The target is a helix-turn-helix domain-containing protein from Streptomycetaceae: MAADAVRLIPRTLTLVLNDQGLSLRATAAGSGVNRQAIADLLAGRSWPDVATVARLAHFTGTNLWPDAIKIDRKRTH

The starting binder is an antibody Fv: VH: QVQLQQSGDDLVKPGASVKLSCKASGYDVIYSQMDWIKQRPGQGLEWIGRINPRTGDTYYNEIFKGKATLTVDISSSTAYIQLSSLSSEDSAVYFCARDIVLLGVLDYWGQGTSVTVSS VL: DIQMTQSPASLSASVGETVTITCRTSGDTMGDLAWYQQKQGKSPQLLVYNADTLADGVPSRFSGSGSVTQYTLKISSLQPEDFGNYYCQHGNSSLTTFGGGTKVEIK

Predicted complex (target, then binder):
């Protein structure tokens, strides 16, 4: 369950920032999220937390959560 | 090993059009954009515009609006620039470059294509 | 639109000298400024991004600095392979601009 968010949120955020032409510095300045925290999230070095994702979603005007978090028996531990 | 392989040099007549290609390999094109840059002999770098391969969205330097048209064929990972109504002012080397938006940089450049407009 | 003014337009230096190139911008770039080297007949190559970060494989004799509207590229202990043209660059979500360039020549 949380493993899908860890994989999909960084990929989605990368595509969104690329599509909107936003650098890490511009994203940090506009979202109020620390630049290193954004870099770590994009690289998969940190667990996405709700407040950080919400600030980035608000700034970009996008939904960063997977459309529906599906429980897949083959992916559960 | 990121590579941007550009099409061969062209000699064209005034008033004609030319379409140059830039084939990307070694990376997934949807995570970046592609920029085009003009350099006239002995002159500096002049940004033409960029295209997002994933969305098809384009941005142009105002000077090149109506002159340059950027397209991409995502299935072949190939970006194109079409230059119309060619004149001597269009004689230049044209580069493609990978735009890593997150870093604000053009990190890999093609070898360049020389266009010569002569009568 | 941010205008980029690069100085000097050209300079002559000997191997082993230290040279400095300046890029002034008409507005705050927020540190999103890059430097490129172009040797004659070749494509530009990235040297520095984020104003002060060296690209992979770039020798440590290159360094970038600056903030807001004034940025500097420094080449310490100039080598024969460092002669060529240097460009600063800034871009935002829709536009990109290059400086006018600096030609570094052997004295």
């Amino acid at each position: 369950m949380a493993a899908d968010a860890v994989r999909l949120i960084p990929r989605t955020l990368t595509l969104v920032l690329n599509d909107q032409g936003l650098s890490l510095r511009a994203t940090a300045a506009g979202s109020g999220v620390n630049r290193q925290a954004i870099a770590d999230l994009l690289a998969g070095r940190s667990w996405p937390d709700v407040a950080t994702v919400a600030r980035l979603a608000h700034f970009t005007g996008t939904n960063l959560w997977p459309d529906a978090i599906k429980i897949d028996r083959k992916r559960t531990h | 090993q990121v590579q941007l392989q550009q099409s061969g040099d062209d000699l064209v007549k005034p008033g004609a059009s030319v379409k140059l290609s830039c084939k990307a390999s070694g990376y997934d094109v949807i995570y970046s954009q592609m920029d085009w840059i003009k350099q006239r002999p002995g002159q500096g770098l002049e940004w033409i515009g960029r295209i997002n391969p994933r969305t098809g969205d384009t941005y142009y330097n105002e000077i090149f609006k109506g002159k340059a048209t950027l397209t991409v064929d995502i299935s072949s990972s190939t970006a194109y620039i079409q230059l119309s109504s060619l004149s001597s002012e269009d004689s230049a080397v044209y580069f493609c470059a990978r735009d890593i938006v997150l870093l604000g940089v053009l990190d890999y450049w093609g070898q360049g294509t020389s266009v010569t407009v002569s009568s | 639109d941010i205008q980029m003014t690069q100085s000097p337009a050209s300079l002559s230096a000997s191997v082993g000298e230290t040279v400095t190139i300046t890029c002034r911008t008409s507005g705050d770039t927020m540190g999103d400024l890059a430097w490129y080297q172009q040797k004659q007949g070749k494509s530009p190559q990235l040297l520095v991004y984020n104003a002060d970060t060296l690209a992979d494989g770039v020798p440590s004799r290159f360094s970038g600095s600056g903030s807001v509207t004034q940025y500097t590229l420094k080449i310490s202990s100039l080598q024969p392979e460092d002669f060529g043209n240097y460009y600063c660059q800034h871009g935002n979500s829709s536009l990109t601009t290059f400086g006018g360039g600096t030609k570094v020549e052997i004295k």

The site spans a helical stretch from R11 to Q20, the G21–S23 loop, and the helical residues L24, R25, R35 and L42. Antibody residues are marked HC (heavy chain) or LC (light chain) and numbered sequentially along each chain; unmarked residues are the target's. All structures and binding outcomes here are computational estimates, not measurements.

What does HC Y31F/G104L do? The tyrosine lies against R11, T14 and L15 and hydrogen-bonds to R11, while the glycine makes no steady contact. The pair is predicted to be advantageous and enters the parent sequence, the best design so far. Phenylalanine keeps the packing without the hydrogen bond, and leucine reaches S23, which loses its bond to LC D32. Added nonpolar contact may outweigh the polar losses.

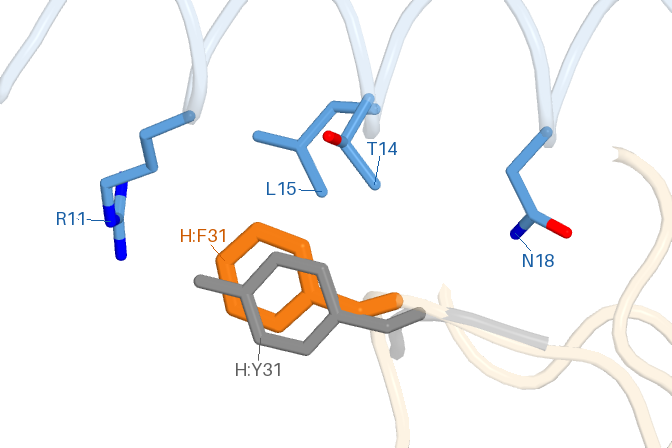
HC Y31F is shown with the old side chain gray, the new one orange, and target residues R11, T14, L15 and N18 blue. Throughout, dashed lines are the polar contacts of just the one model drawn; the description keeps to bonds found in a majority of the models.

How does HC F31M/N52R with LC D32Q/S93F fare? The original residues respectively cover R11, T14 and L15, hydrogen-bond to D19, form a salt bridge with R25, and touch G21. This design is predicted to be severely damaging and cannot be placed reliably on the target. Losing the salt bridge is one possible cause.

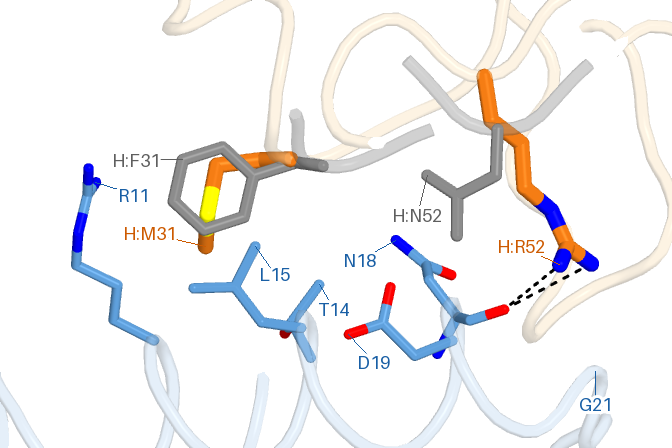
HC F31M/N52R is shown near R11, T14, L15 and D19.

What about HC F31M/S32D/L102T/L104F? HC F31 covers the R11–L15 patch, the HC S32 backbone bonds to N18, HC L102 nestles among L17, L24 and L42, and HC L104 meets S23. The combination is predicted to be damaging. Methionine and phenylalanine preserve their positions' contacts, but threonine misses L42, and N18 loses its backbone bonds from HC positions 30 and 32. These losses probably outweigh new contacts elsewhere.

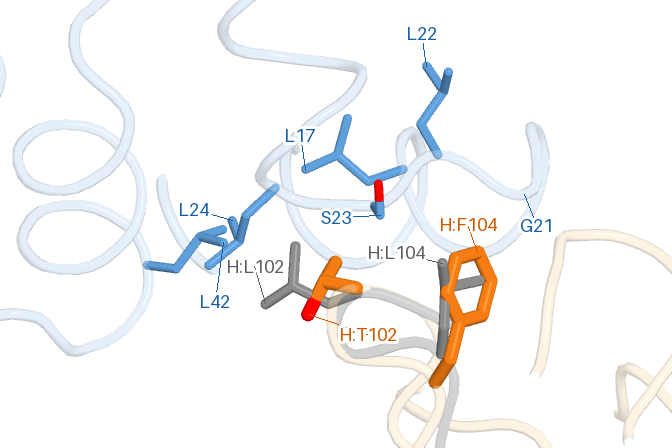
HC L102T/L104F appears with L17, S23, L24 and L42.

What if two side chains trade places, in HC F31L/L102F? The phenylalanine rests on R11, T14 and L15, and the leucine on the target's leucine cluster. The exchange is predicted to be tolerated, without gain, so the parent sequence stays. Both patches remain covered and HC F102 also touches S23, suggesting that either hydrophobic residue can serve.

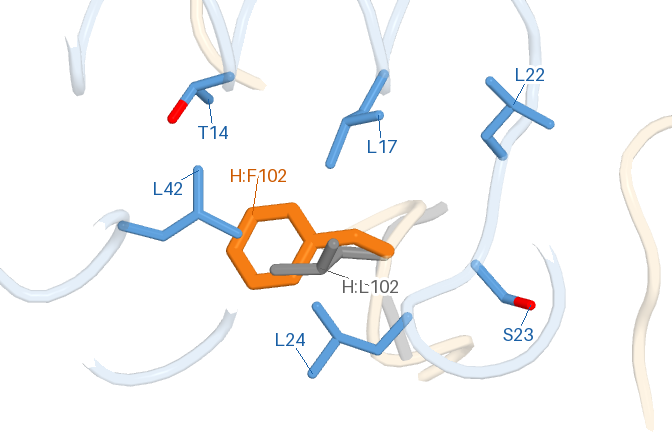
HC L102F is drawn beside L17, S23, L24 and L42.

What follows from HC N52R/T55M/L102W with LC S93Y? HC N52 bonds to D19, HC T55 grazes it, HC L102 meets the leucine cluster, and LC S93 touches G21. The predicted effect is damaging. Arginine bonds to the N18 and D19 backbone and tryptophan adds T14 and S23, but HC I30 and HC Q33 lose their bonds to N18. The added bulk may displace that polar network.

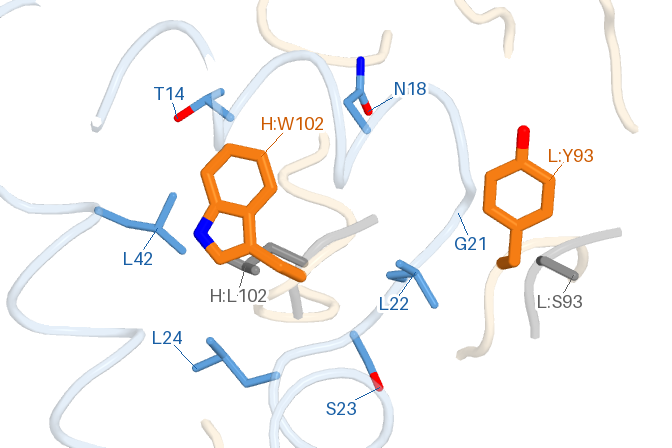
HC L102W and LC S93Y appear with T14, G21, S23, L24 and L42.

How do HC S32E and LC M30E behave together? The serine's backbone bonds to N18, while the methionine lies along R25 and bonds to it through its backbone. The glutamates are predicted to be damaging. LC E30 keeps the bond but not the packing, and HC positions 30 and 32 lose their bonds to N18, which may explain the result.

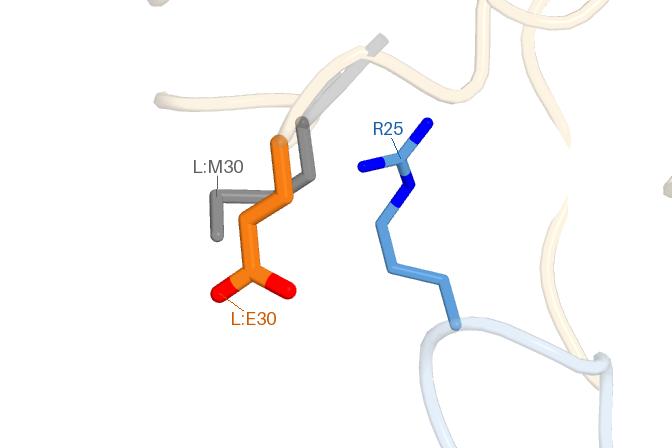
LC M30E is shown beside R25.

And HC S32T/D57T with LC M30K? The serine and methionine engage N18 and R25 as before; HC D57 has no lasting contact. This design is predicted to be advantageous and becomes the parent sequence. Threonine preserves the backbone bond to N18, and lysine lies against R25 despite their like charges, though without the backbone bond. These contacts do not explain the gain.

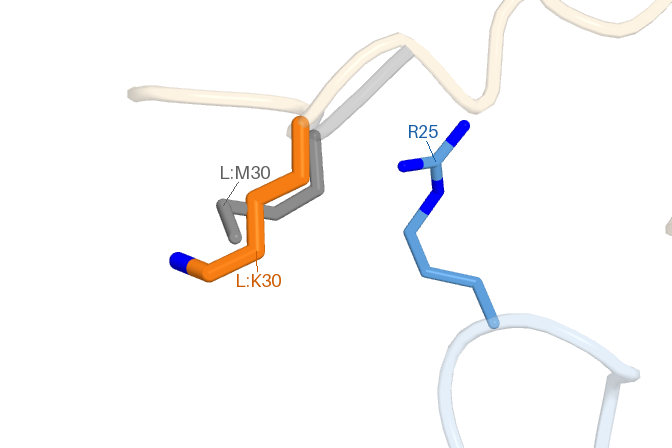
LC M30K is drawn with R25.

What comes of HC T55R/V105K? The threonine only brushes D19, and the valine has no steady partner. The substitutions are predicted to be neutral and are set aside. Arginine forms a salt bridge with D19 and HC R54 reaches L15, but HC V101 slips off N18 and L22, perhaps cancelling the benefit.

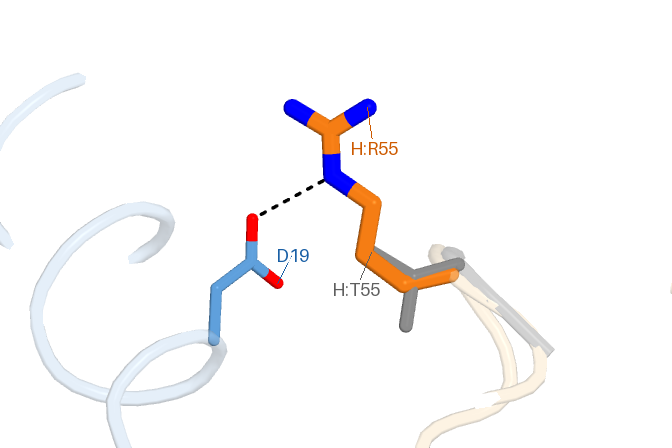
HC T55R appears next to D19.

What happens with HC T32F/V101I and LC G31T/D32S? HC T32 bonds to N18, HC V101 covers N18, G21 and L22, LC G31 has no steady contact, and LC D32 pairs with R25. The set is predicted to be severely damaging, and no dependable complex emerges. Crowding near N18 or the missing negative charge could be responsible.

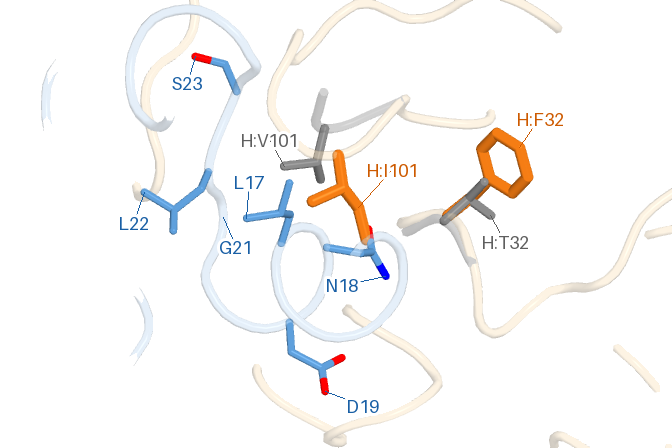
HC T32F/V101I is laid onto the parent's pose near N18, G21 and L22.

What of HC T32H/N52H with LC D32Q? These positions supply polar contacts to N18, D19 and R25, respectively. Replacing them is predicted to be strongly damaging, again leaving the binding geometry unresolved. Each design without a reliable placement lacks LC D32, which implicates its salt bridge without isolating it.

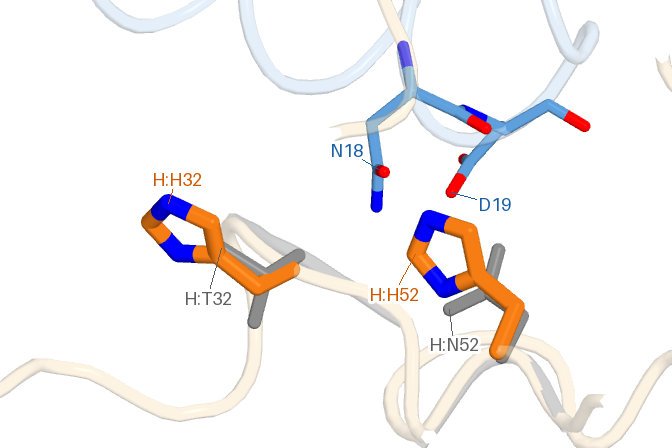
HC T32H/N52H is overlaid on the parent's pose beside N18 and D19.

How does HC L102I with LC G31R/N50D compare? HC L102 occupies the leucine cluster, LC G31 has no regular partner, and LC N50 skims R35. The design is predicted to be tolerated, leaving the parent sequence unchanged. Isoleucine keeps the cluster, and aspartate forms salt bridges with R25 and R35. Repulsion between the new arginine and R25, plus reduced HC V101 packing, may offset those bridges.

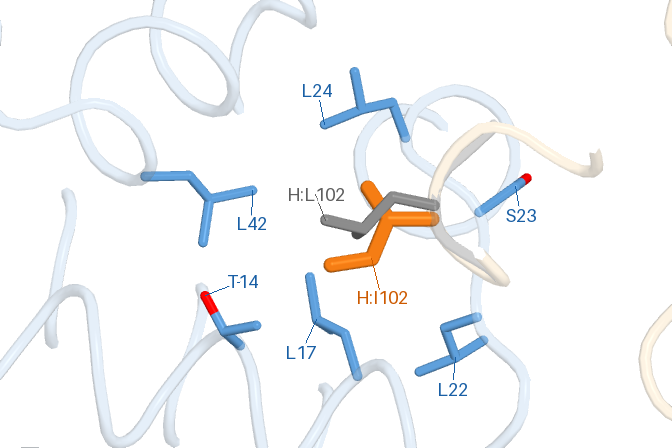
HC L102I is shown with T14, L17, L24 and L42.

What does HC T55R/L103D/V105K with LC G91A bring? HC T55 and HC L103 lightly touch D19 and L24, respectively; the others make no steady contact. The combination is predicted to be advantageous and is carried forward whole. HC R55 rests on D19, HC R54 reaches L15, and HC V101 keeps its contacts. Since HC T55R/V105K alone is neutral, HC L103D, LC G91A or both probably contribute, perhaps through loop shape, as neither gains a contact.

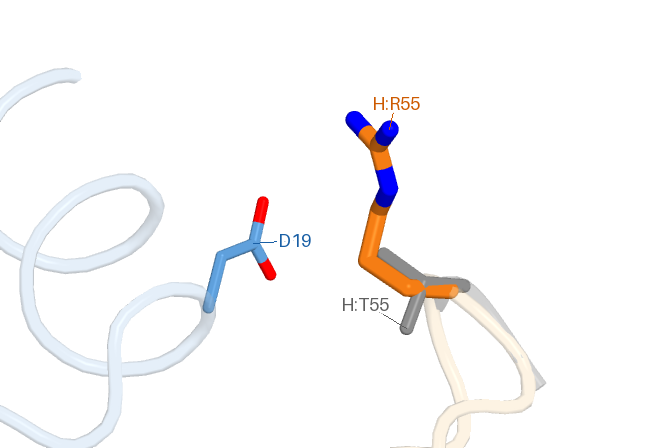
HC T55R is drawn alongside D19.

What is the effect of LC T29I/N92T? Neither original residue steadily touches the target. The pair is predicted to be tolerated but is not adopted. The replacements also stay off the interface, which probably explains the unchanged outcome.

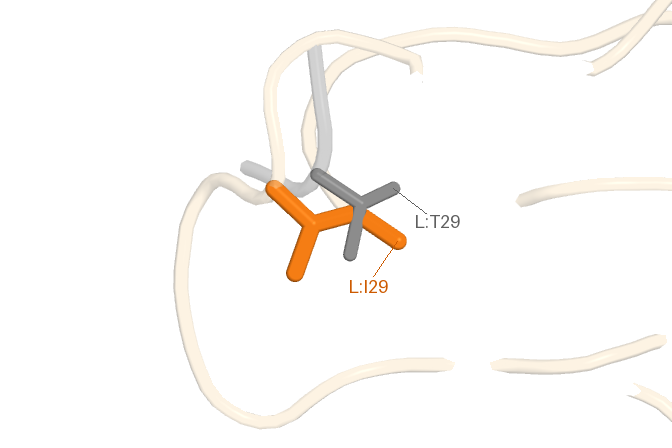
LC T29I is shown with no target residue close enough to draw.

What about LC T29I/N92T/L95S? LC L95 likewise lacks a steady contact. The prediction is neutral, and the parent sequence stands. Serine finds no partner either, so its polarity seems to matter little here.

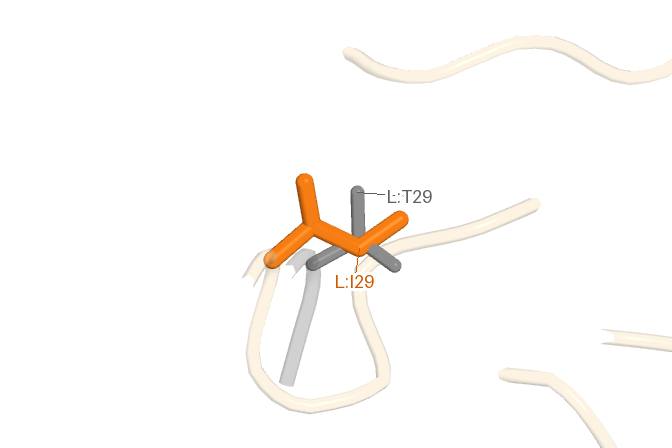
LC T29I appears without nearby target residues.

And LC T29I/L95S? Both positions lie outside the steady contacts, and LC N92 is left intact. This design too is predicted to be tolerated and is not retained. No contact appears, suggesting some freedom at these positions.

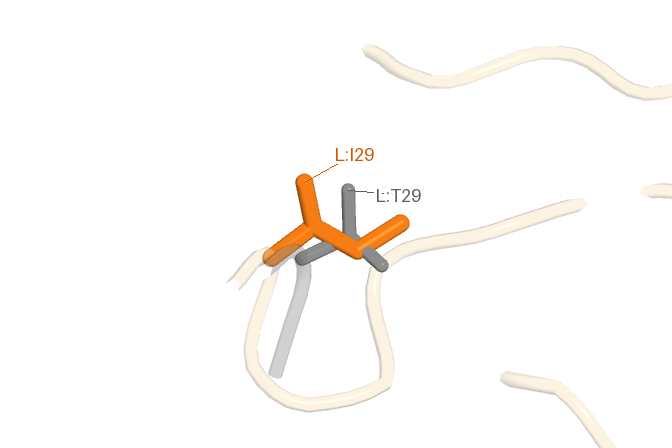
LC T29I is seen close up, with no target residue in range.

Where does HC T32H/R54S/L102I lead? The threonine bonds to N18, the arginine lies on L15 and pairs with D19, and the leucine contacts L17, L24 and L42. The substitutions are predicted to be damaging. Histidine merely grazes N18, serine offers D19 only a hydrogen bond, and isoleucine packs against L17 alone. Because an earlier design tolerates HC L102I, the other substitutions are likelier causes.

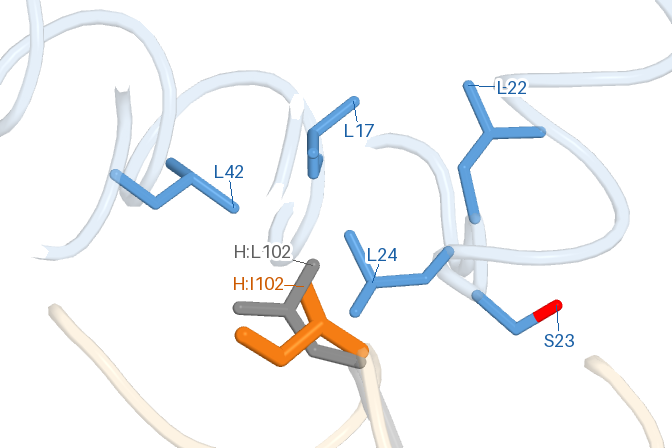
HC L102I is pictured near L17, L24 and L42.

How does HC R54Y/R55N/L102W with LC N50Q turn out? Both arginines contact D19, HC L102 sits in the cluster, and LC N50 brushes R35. The result is predicted to be severely damaging. Tryptophan makes broad contact and HC N55 bonds to D19, but D19 loses its salt bridge and its bond from HC N52. Removing positive charge there is a plausible cause, though tryptophan's bulk may contribute.

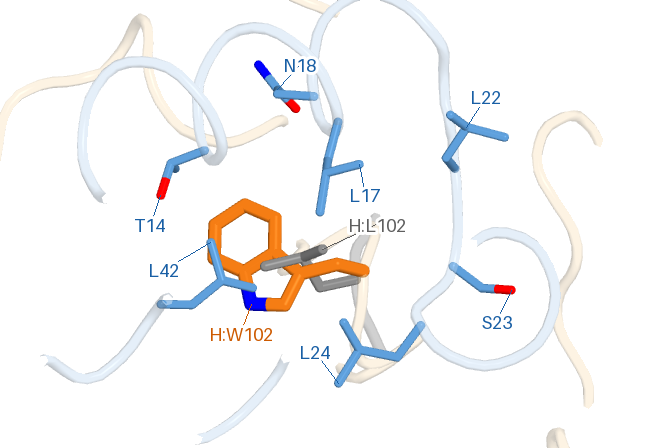
HC L102W appears with T14, L17, S23, L24 and L42.

What results from HC T32R/V101L/L102E/L104Y? The original residues engage N18, the G21–S23 loop and the leucine cluster. This design is predicted to be strongly damaging. Arginine loses the N18 bond, leucine misses L22, and glutamate leaves L17 and L42 while keeping the backbone bond to L24; tyrosine still meets S23. A charged group probably suits the hydrophobic cluster poorly.

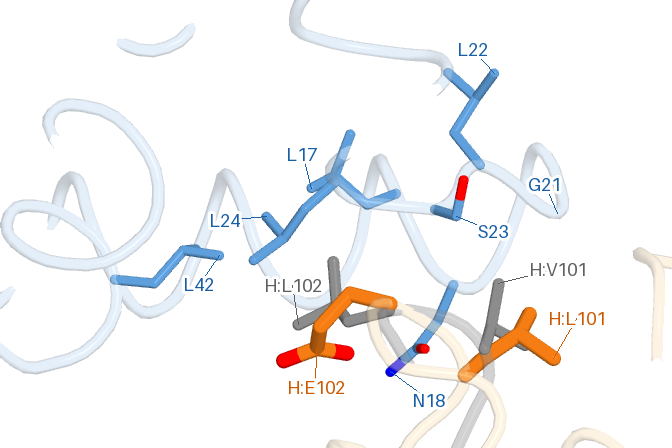
HC V101L/L102E is shown with L17, N18, G21, L22, L24 and L42.

The best design overall carries HC Y31F/S32T/T55R/D57T/L103D/G104L/V105K and LC M30K/G91A. Together these are predicted to be strongly advantageous over the start, with a confidently modelled interface.

Its sequence is: VH: QVQLQQSGDDLVKPGASVKLSCKASGYDVIFTQMDWIKQRPGQGLEWIGRINPRRGTTYYNEIFKGKATLTVDISSSTAYIQLSSLSSEDSAVYFCARDIVLDLKLDYWGQGTSVTVSS VL: DIQMTQSPASLSASVGETVTITCRTSGDTKGDLAWYQQKQGKSPQLLVYNADTLADGVPSRFSGSGSVTQYTLKISSLQPEDFGNYYCQHANSSLTTFGGGTKVEIK

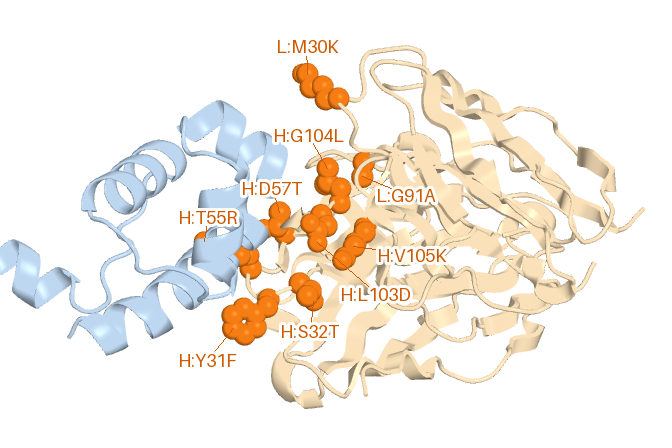
The final complex shows the target in pale blue, the binder in pale orange, and side chains that differ from the start as orange spheres.

What does this target want from a binder? The predictions favor hydrophobic side chains on two patches: phenylalanine or leucine at HC 31 against R11, T14 and L15, and leucine at HC 102 against L17, L24 and L42, where phenylalanine or isoleucine can also be tolerated. HC V101 and HC L104 cover the target's loop. Around them, the favored polar contacts are a small serine or threonine at HC 32 with its backbone bonded to N18, HC N52 and a positive HC R54 at D19, and a negative LC D32 at R25.

Although the substitutions come in groups, the predictions argue against large or charged residues at HC 32, polar residues or tryptophan at HC 102, and removing the charged partners of D19 and R25. Extra contacts appear to offer little when they disturb the hydrogen bonds around N18.